Replacing residues in a nanobody against an MftR domain protein

Our target was the MftR C-terminal domain-containing protein from Micrococcales.

Target sequence: MGSPVPQEVSDELKRVVERWQQLPLDHALSRMPLAREVVQALADRVSGSRGRSHTEVPDLGPAVVMDQLTVMVHDVFVTEPDADPTDVVTALSGIRKGL

Starting nanobody sequence: QVQLQESGGGLVQAGGSLRLSCAASGRDFELYVMGWYRQAPGKEREFVATILLVGSTYYADSVKGRFTISRDNAKNTVYLQMNSLKPEDTAVYYCAADDGRILFSPNFPLPEPDYWGQGTQVTVSS

Predicted starting complex, target first:
């Protein structure tokens, strides 16, 4: 098996990224808390599964947050290969619907 | 681990164009931050351009408007299109890569990528 990310997660991630990249800068800035909350939740999930303490994801602005999201989605399924994709798809859809 | 190999360098007249390619081998190319650096004789190696995972790009002031970085994840390749070349662009050009997890470092942006190619010579004659 190549990528650890299930297809339905990959598809929703692509939709989120594409919508984000079309936003005017002011709109993207206003939605940063929504995106950052999901990135942080996924990062906390990965850290917890690895037995590590919480680390706050740095705020590097709207040009970087989708790259951070992409890495964290990948890492969830690396650390939890049998995870049900539904929770992650729901979180990603939550971002997309708020844009 | 990723291995990088540059190509496309050569001799070109001022005002001309060249396109550099960097072929990456290894897994998960799409999760790497990719970049180009250059080193002219007697000078420190300097940043030229970088492209993030989903396509945001950044350039040194000296090349803005003339150079374009791009990536093709299906081919595991990053490119540097160099237009309006000047003698001052003469240098060895290096492809470089960092794991996307660098975007979670409190020290980002770090100036030194972890992975480097061997370099390709670009010479711009008057």
């Amino acid at each position: 098996m190549g990528s650890p990310v299930p297809q339905e997660v990959s598809d929703e991630l692509k939709r989120v990224v594409e919508r984000w990249q079309q936003l005017p800068l002011d709109h993207a800035l206003s939605r940063m808390p929504l995106a950052r909350e999901v990135v942080q939740a996924l990062a906390d999930r990965v850290s917890g599964s690895r037995g590590r303490s919480h680390t706050e994801v740095p705020d590097l602005g709207p040009a970087v947050v989708m790259d951070q999201l992409t890495v964290m989605v990948h890492d969830v399924f690396v650390t939890e290969p049998d995870a049900d994709p539904t929770d992650v798809v729901t979180a990603l859809s939550g971002i997309r619907k708020g844009l | 681990q990723v291995q990088l190999q540059e190509s496309g360098g050569g001799l070109v007249q001022a005002g001309g164009s060249l396109r550099l390619s960097c072929a990456a081998s290894g897994r998960d190319f799409e999760l790497y931050v990719m970049g180009w650096y250059r080193q002219a004789p007697g000078k420190e190696r300097e940043f030229v351009a970088t492209i993030l995972l989903v396509g945001s790009t950044y350039y040194a002031d000296s090349v803005k408007g003339r150079f374009t970085i791009s990536r093709d994840n299906a081919k595991n390749t990053v490119y540097l299109q160099m237009n309006s070349l000047k003698p001052e662009d003469t240098a060895v050009y290096y492809c470089a890569a960092d794991d996307g997890r660098i975007l979670f470092s409190p020290n980002f942006p770090l100036p030194e990528p972890d992975y480097w190619g061997q370099g390709t010579q670009v010479t711009v004659s008057s």

Every structure and binding outcome here was computed, not measured.

In the first mutant, what happened to predicted binding with S56->G and G100->L was that it fell sharply. Binder S56 had hydrogen-bonded to the backbone of target A63, and G100 had grazed target V71. The mutant could not be placed reliably, perhaps because of the lost hydroxyl or the added bulk, so the starting design remained the parent sequence.

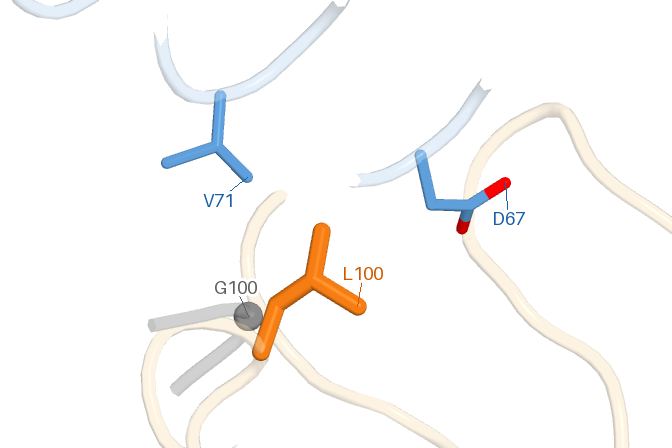
G100->L near target D67 and V71, with the old side chain gray, the new one orange and target residues blue. Throughout, dashed lines are the polar contacts of just the one model drawn; the discussion ignores those that don't recur across predictions.

The L103->K mutant, set against the parent sequence, was a far weaker predicted binder. This CDR3 leucine had rested against target V64 and D67, its backbone hydrogen-bonded to target Q68. No convincing complex emerged with lysine, suggesting that the spot prefers a nonpolar side chain despite the nearby aspartate.

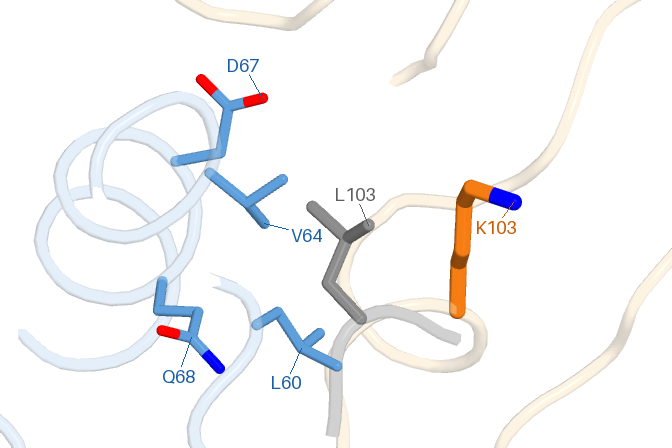
L103->K with target L60, V64, D67 and Q68.

The pair L53->R and F104->T underperformed the parent sequence in prediction. Binder L53 had contacted target D67, and F104 had lain against target V57, Q68, V71 and M72. The nanobody now docked differently, with R53 salt-bridged to target E37 and T104 hydrogen-bonded to target D44. These polar contacts apparently did not make up for the original site.

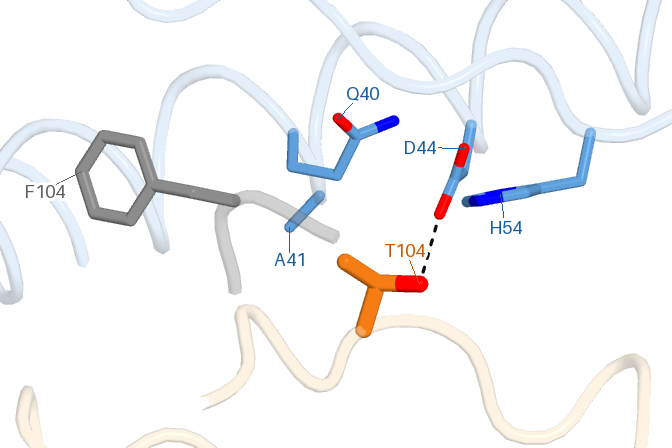
F104->T near target Q40, A41 and D44, with the old binder laid onto the new pose.

After R101->F and F108->S, the nanobody was expected to bind much more loosely. Binder R101 had touched target V71 and salt-bridged to target D75, while F108 covered target L60. With both a charge and a hydrophobic contact removed, no dependable placement remained, and neither replacement could be blamed alone.

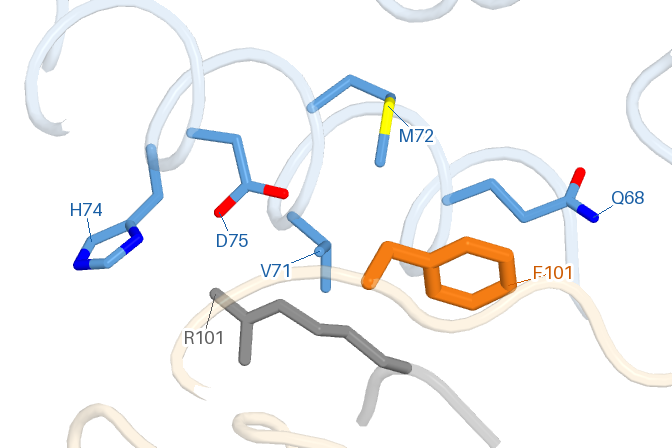
R101->F with target V71, H74 and D75.

With L52->N and F104->T, computed affinity declined relative to the parent sequence. Binder N52 still met target D67, and T104 kept the phenylalanine's partners, while binder S56 switched its hydrogen bond from target A63 to Q21. The more polar replacements probably buried less hydrophobic surface against the same neighbors.

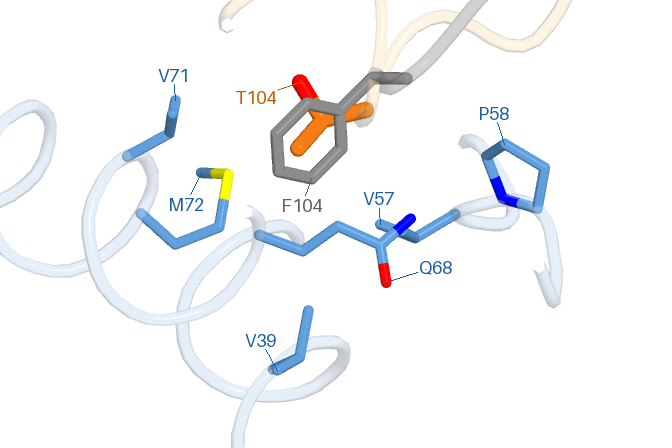
F104->T among target V57, Q68, V71 and M72.

What V54->P did to predicted binding was to lower it steeply. In CDR2, binder V54 had touched target V17 and made backbone hydrogen bonds to target Q21 and D67. Proline lacks an amide hydrogen and restricts the backbone, which may explain why the mutant found no settled position.

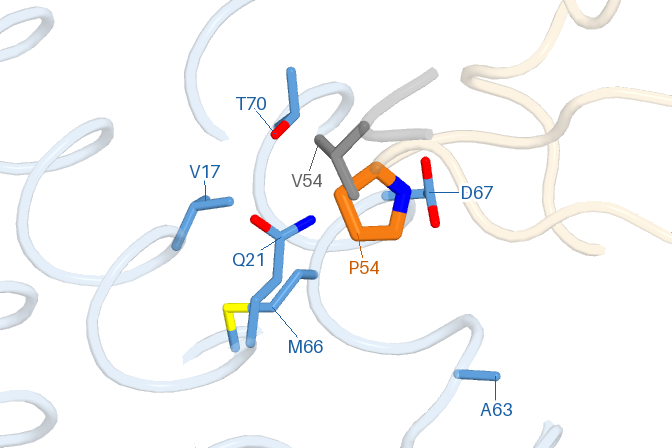
V54->P laid onto the earlier design's pose, near target V17, Q21 and D67.

The mutant carrying L103->F and S105->G was a weaker predicted binder than the parent sequence. Binder F103 kept the contacts with target V64, D67 and Q68, and G105, like the serine, only brushed target P58. The contacts did not explain this loss.

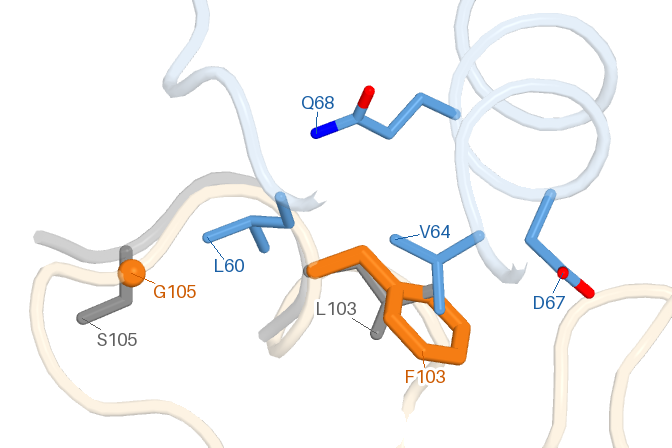
L103->F and S105->G with target L60, V64, D67 and Q68.

The pair L52->Y and L103->T fell far short of the parent sequence in prediction. Both binder leucines had leaned on target D67, and without them the docking was uncertain. Tyrosine may have been too bulky, or threonine too small and polar.

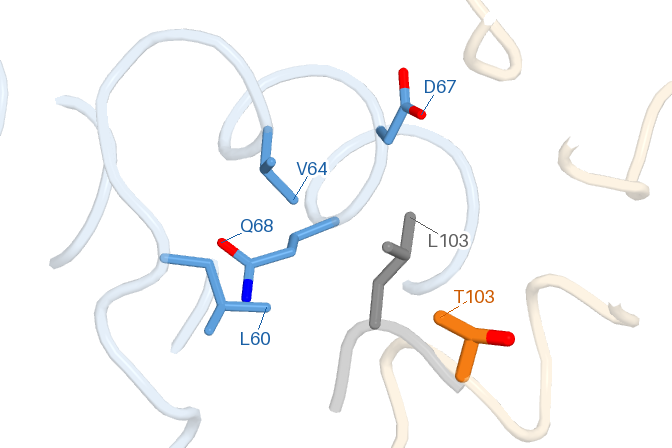
L103->T with target V64, D67 and Q68.

After L52->Y and G100->F, the nanobody was expected to hold far more loosely, and it had no clear placement. Aromatic rings had replaced a leucine against target D67 and a glycine close to target V71, so crowding at either site was plausible.

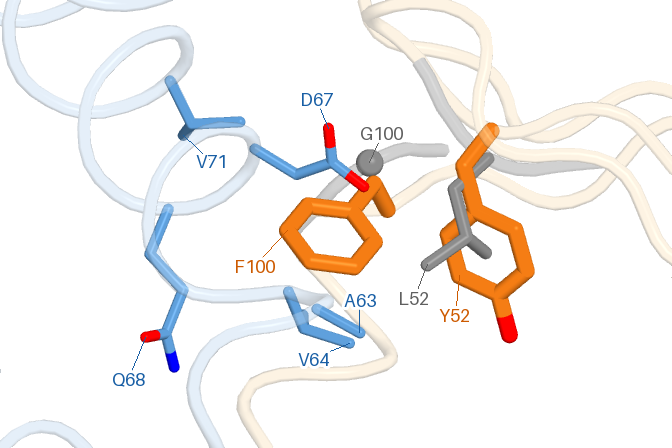
G100->F and L52->Y with target V64, D67 and V71.

Computed affinity with L52->G and P106->R dropped far below that of the parent sequence. Binder R106 gained a contact with target P58, but G52 scarcely reached target D67. Binder R101 and F108 also slipped off target V71 and L60, respectively. Those losses seemed to outweigh the gains, which included binder L53 reaching target T70.

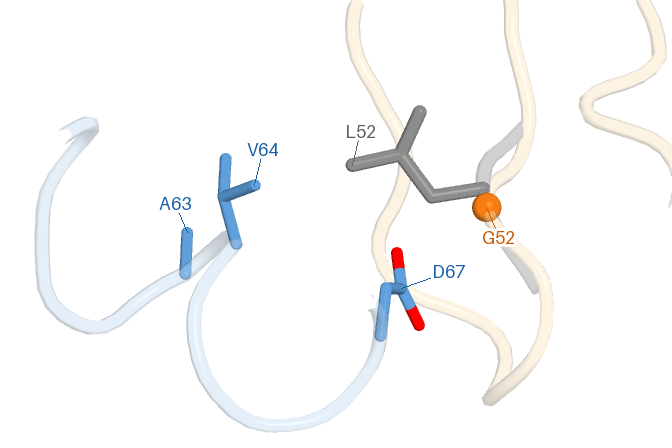
L52->G beside target A63, V64 and D67.

What happened to predicted binding with D28->G and V54->L was that it went up. Binder L54 kept target V17 and the backbone bond to D67, lost the bond to Q21, and now also lay against target M66 and D67. Binder G28 gave up a faint contact with target H74, and R101 lost target V71 and its salt bridge to D75. The longer leucine plausibly filled its site better, although neither replacement was tested alone. This mutant became the parent sequence.

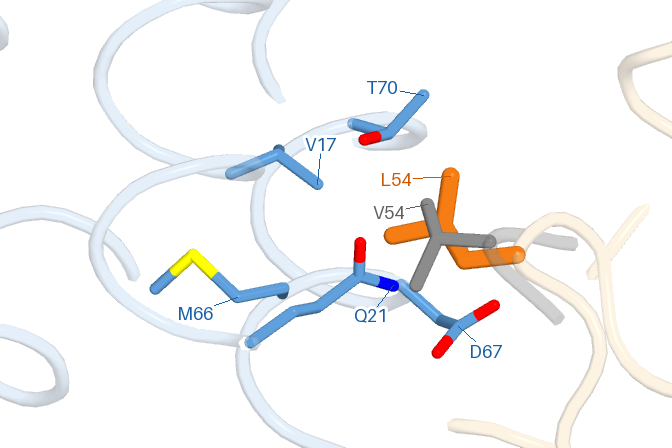
V54->L with target V17, Q21, M66 and D67.

The L103->S mutant, set against this new parent sequence, was a much weaker predicted binder. The leucine had contacted target D67 and bonded through its backbone to target Q68. Serine gave no trustworthy complex, probably because it offered too little nonpolar surface to seat the loop.

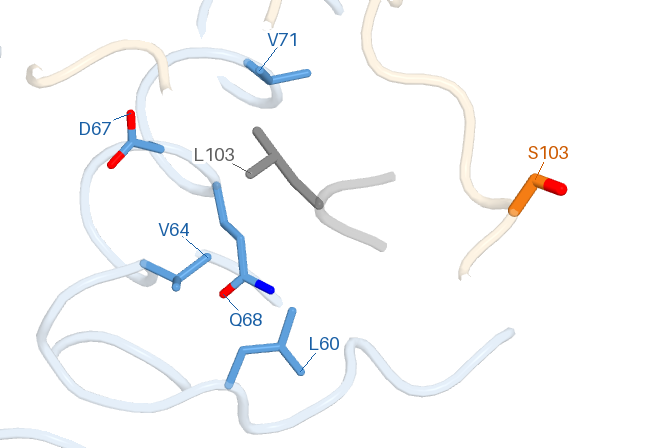
L103->S laid onto the earlier design's pose, near target V64, D67 and Q68.

Together, L52->G and L54->A greatly underperformed the parent sequence in prediction. Between them, these binder leucines had covered target V17, M66 and D67. Trimming both left the placement unresolved, presumably by removing much of the CDR2 packing surface.

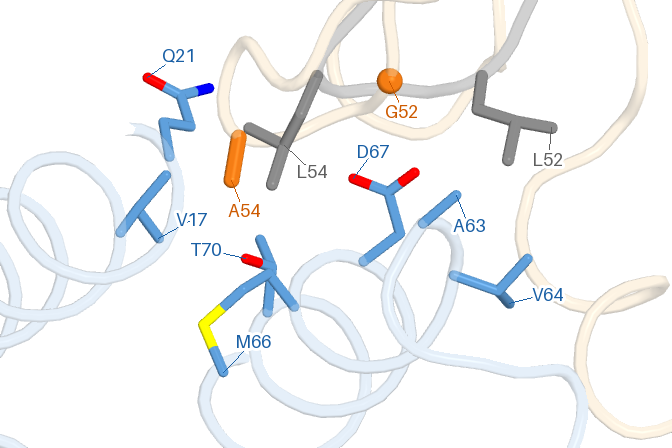
L54->A and L52->G with target V17, V64, M66 and D67.

After S105->D, the nanobody was expected to bind more tightly. Like the serine, binder D105 only skimmed target P58 and L60, and binder F108 lost contact with target V64. The gain belonged to this single replacement, but the contacts did not explain it; an effect on charge or loop shape was possible. D105 joined the parent sequence.

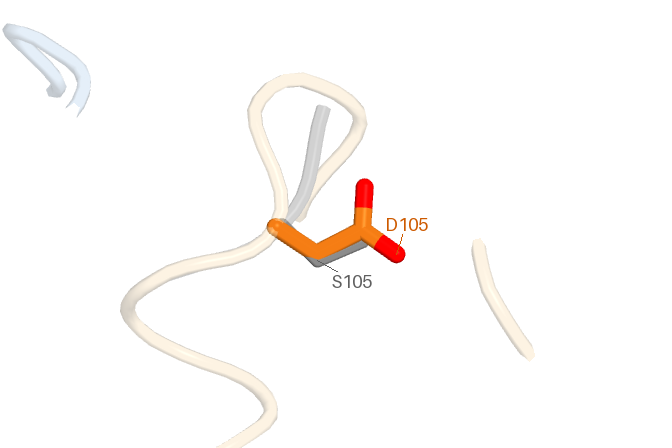
S105->D, with no target residue close enough to be drawn.

With L31->V and L103->V, computed affinity declined steeply from the parent sequence. Binder L31 had touched target H74, and L103 had met target V64, D67 and Q68. The mutant could not be docked with confidence, perhaps because valine lacked the reach at one or both sites.

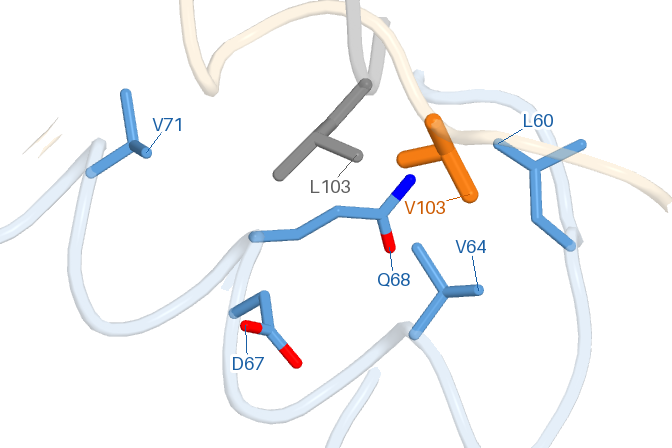
L103->V laid onto the earlier design's pose, near target V64, D67 and Q68.

What I102->A and P109->L did to predicted binding was to reduce it. Neither original binder residue had steadily touched the target. Afterward A102 grazed target L60, L109 stayed clear, and binder L103 lost target V64. An indirect change in CDR3 shape was one possible cause.

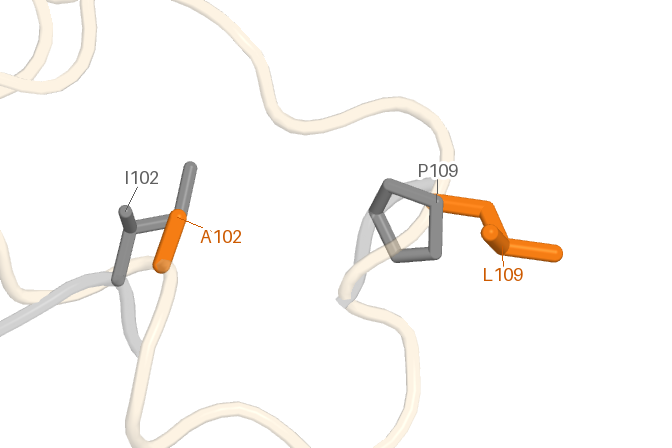
I102->A and P109->L, with no target residue near enough to show.

The mutant with P109->L and P111->V, set against the parent sequence, was a stronger predicted binder and was kept. Neither position held a steady target contact before or after, while target V64 exchanged binder L103 for F108. Removing the prolines may have let CDR3 settle differently, but P109->L had also appeared in a losing pair, and neither replacement could be credited alone.

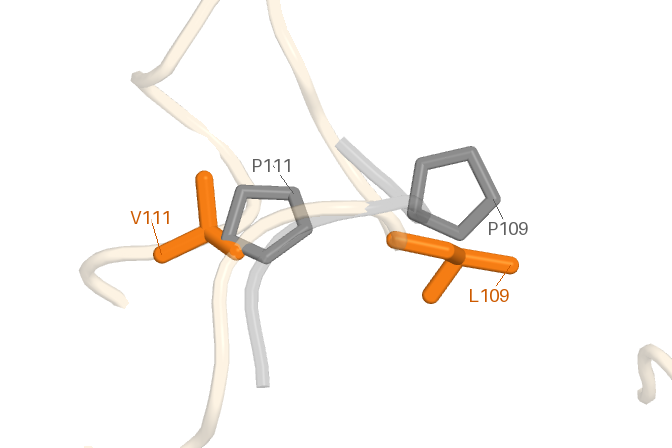
P109->L and P111->V, with no target residue within drawing distance.

That mutant was the best overall. It carried D28->G, V54->L, S105->D, P109->L and P111->V, had a confidently modelled interface, and was predicted to bind far better than the starting nanobody.

Final sequence: QVQLQESGGGLVQAGGSLRLSCAASGRGFELYVMGWYRQAPGKEREFVATILLLGSTYYADSVKGRFTISRDNAKNTVYLQMNSLKPEDTAVYYCAADDGRILFDPNFLLVEPDYWGQGTQVTVSS

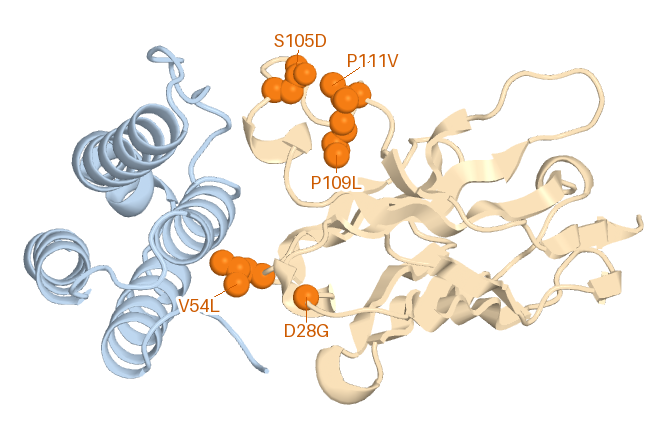
The whole final complex, with the target pale blue, the binder pale orange and side chains that differ from the start as orange spheres.

So what did this target want? The predictions favored nonpolar side chains around target D67, secured by backbone hydrogen bonds from binder L53 and L54 to D67 and from binder L103 to target Q68. On the binder, they favored leucine at 52 and 103, and probably at 54, facing target V17 and M66. They also favored keeping F104 against target V57, V71 and M72, and F108 against target L60 and V64, though that evidence came from paired replacements. Binder L31 and S56 retained their contacts with target H74 and A63, whereas the salt bridge to target D75 appeared dispensable.

The predictions disfavored lysine or serine at binder position 103 and proline at 54, along with every pair that replaced L52 or L103 or enlarged G100. With that core preserved, they rewarded certain CDR3 changes that made little or no target contact: aspartate at 105, and leucine at 109 together with valine at 111.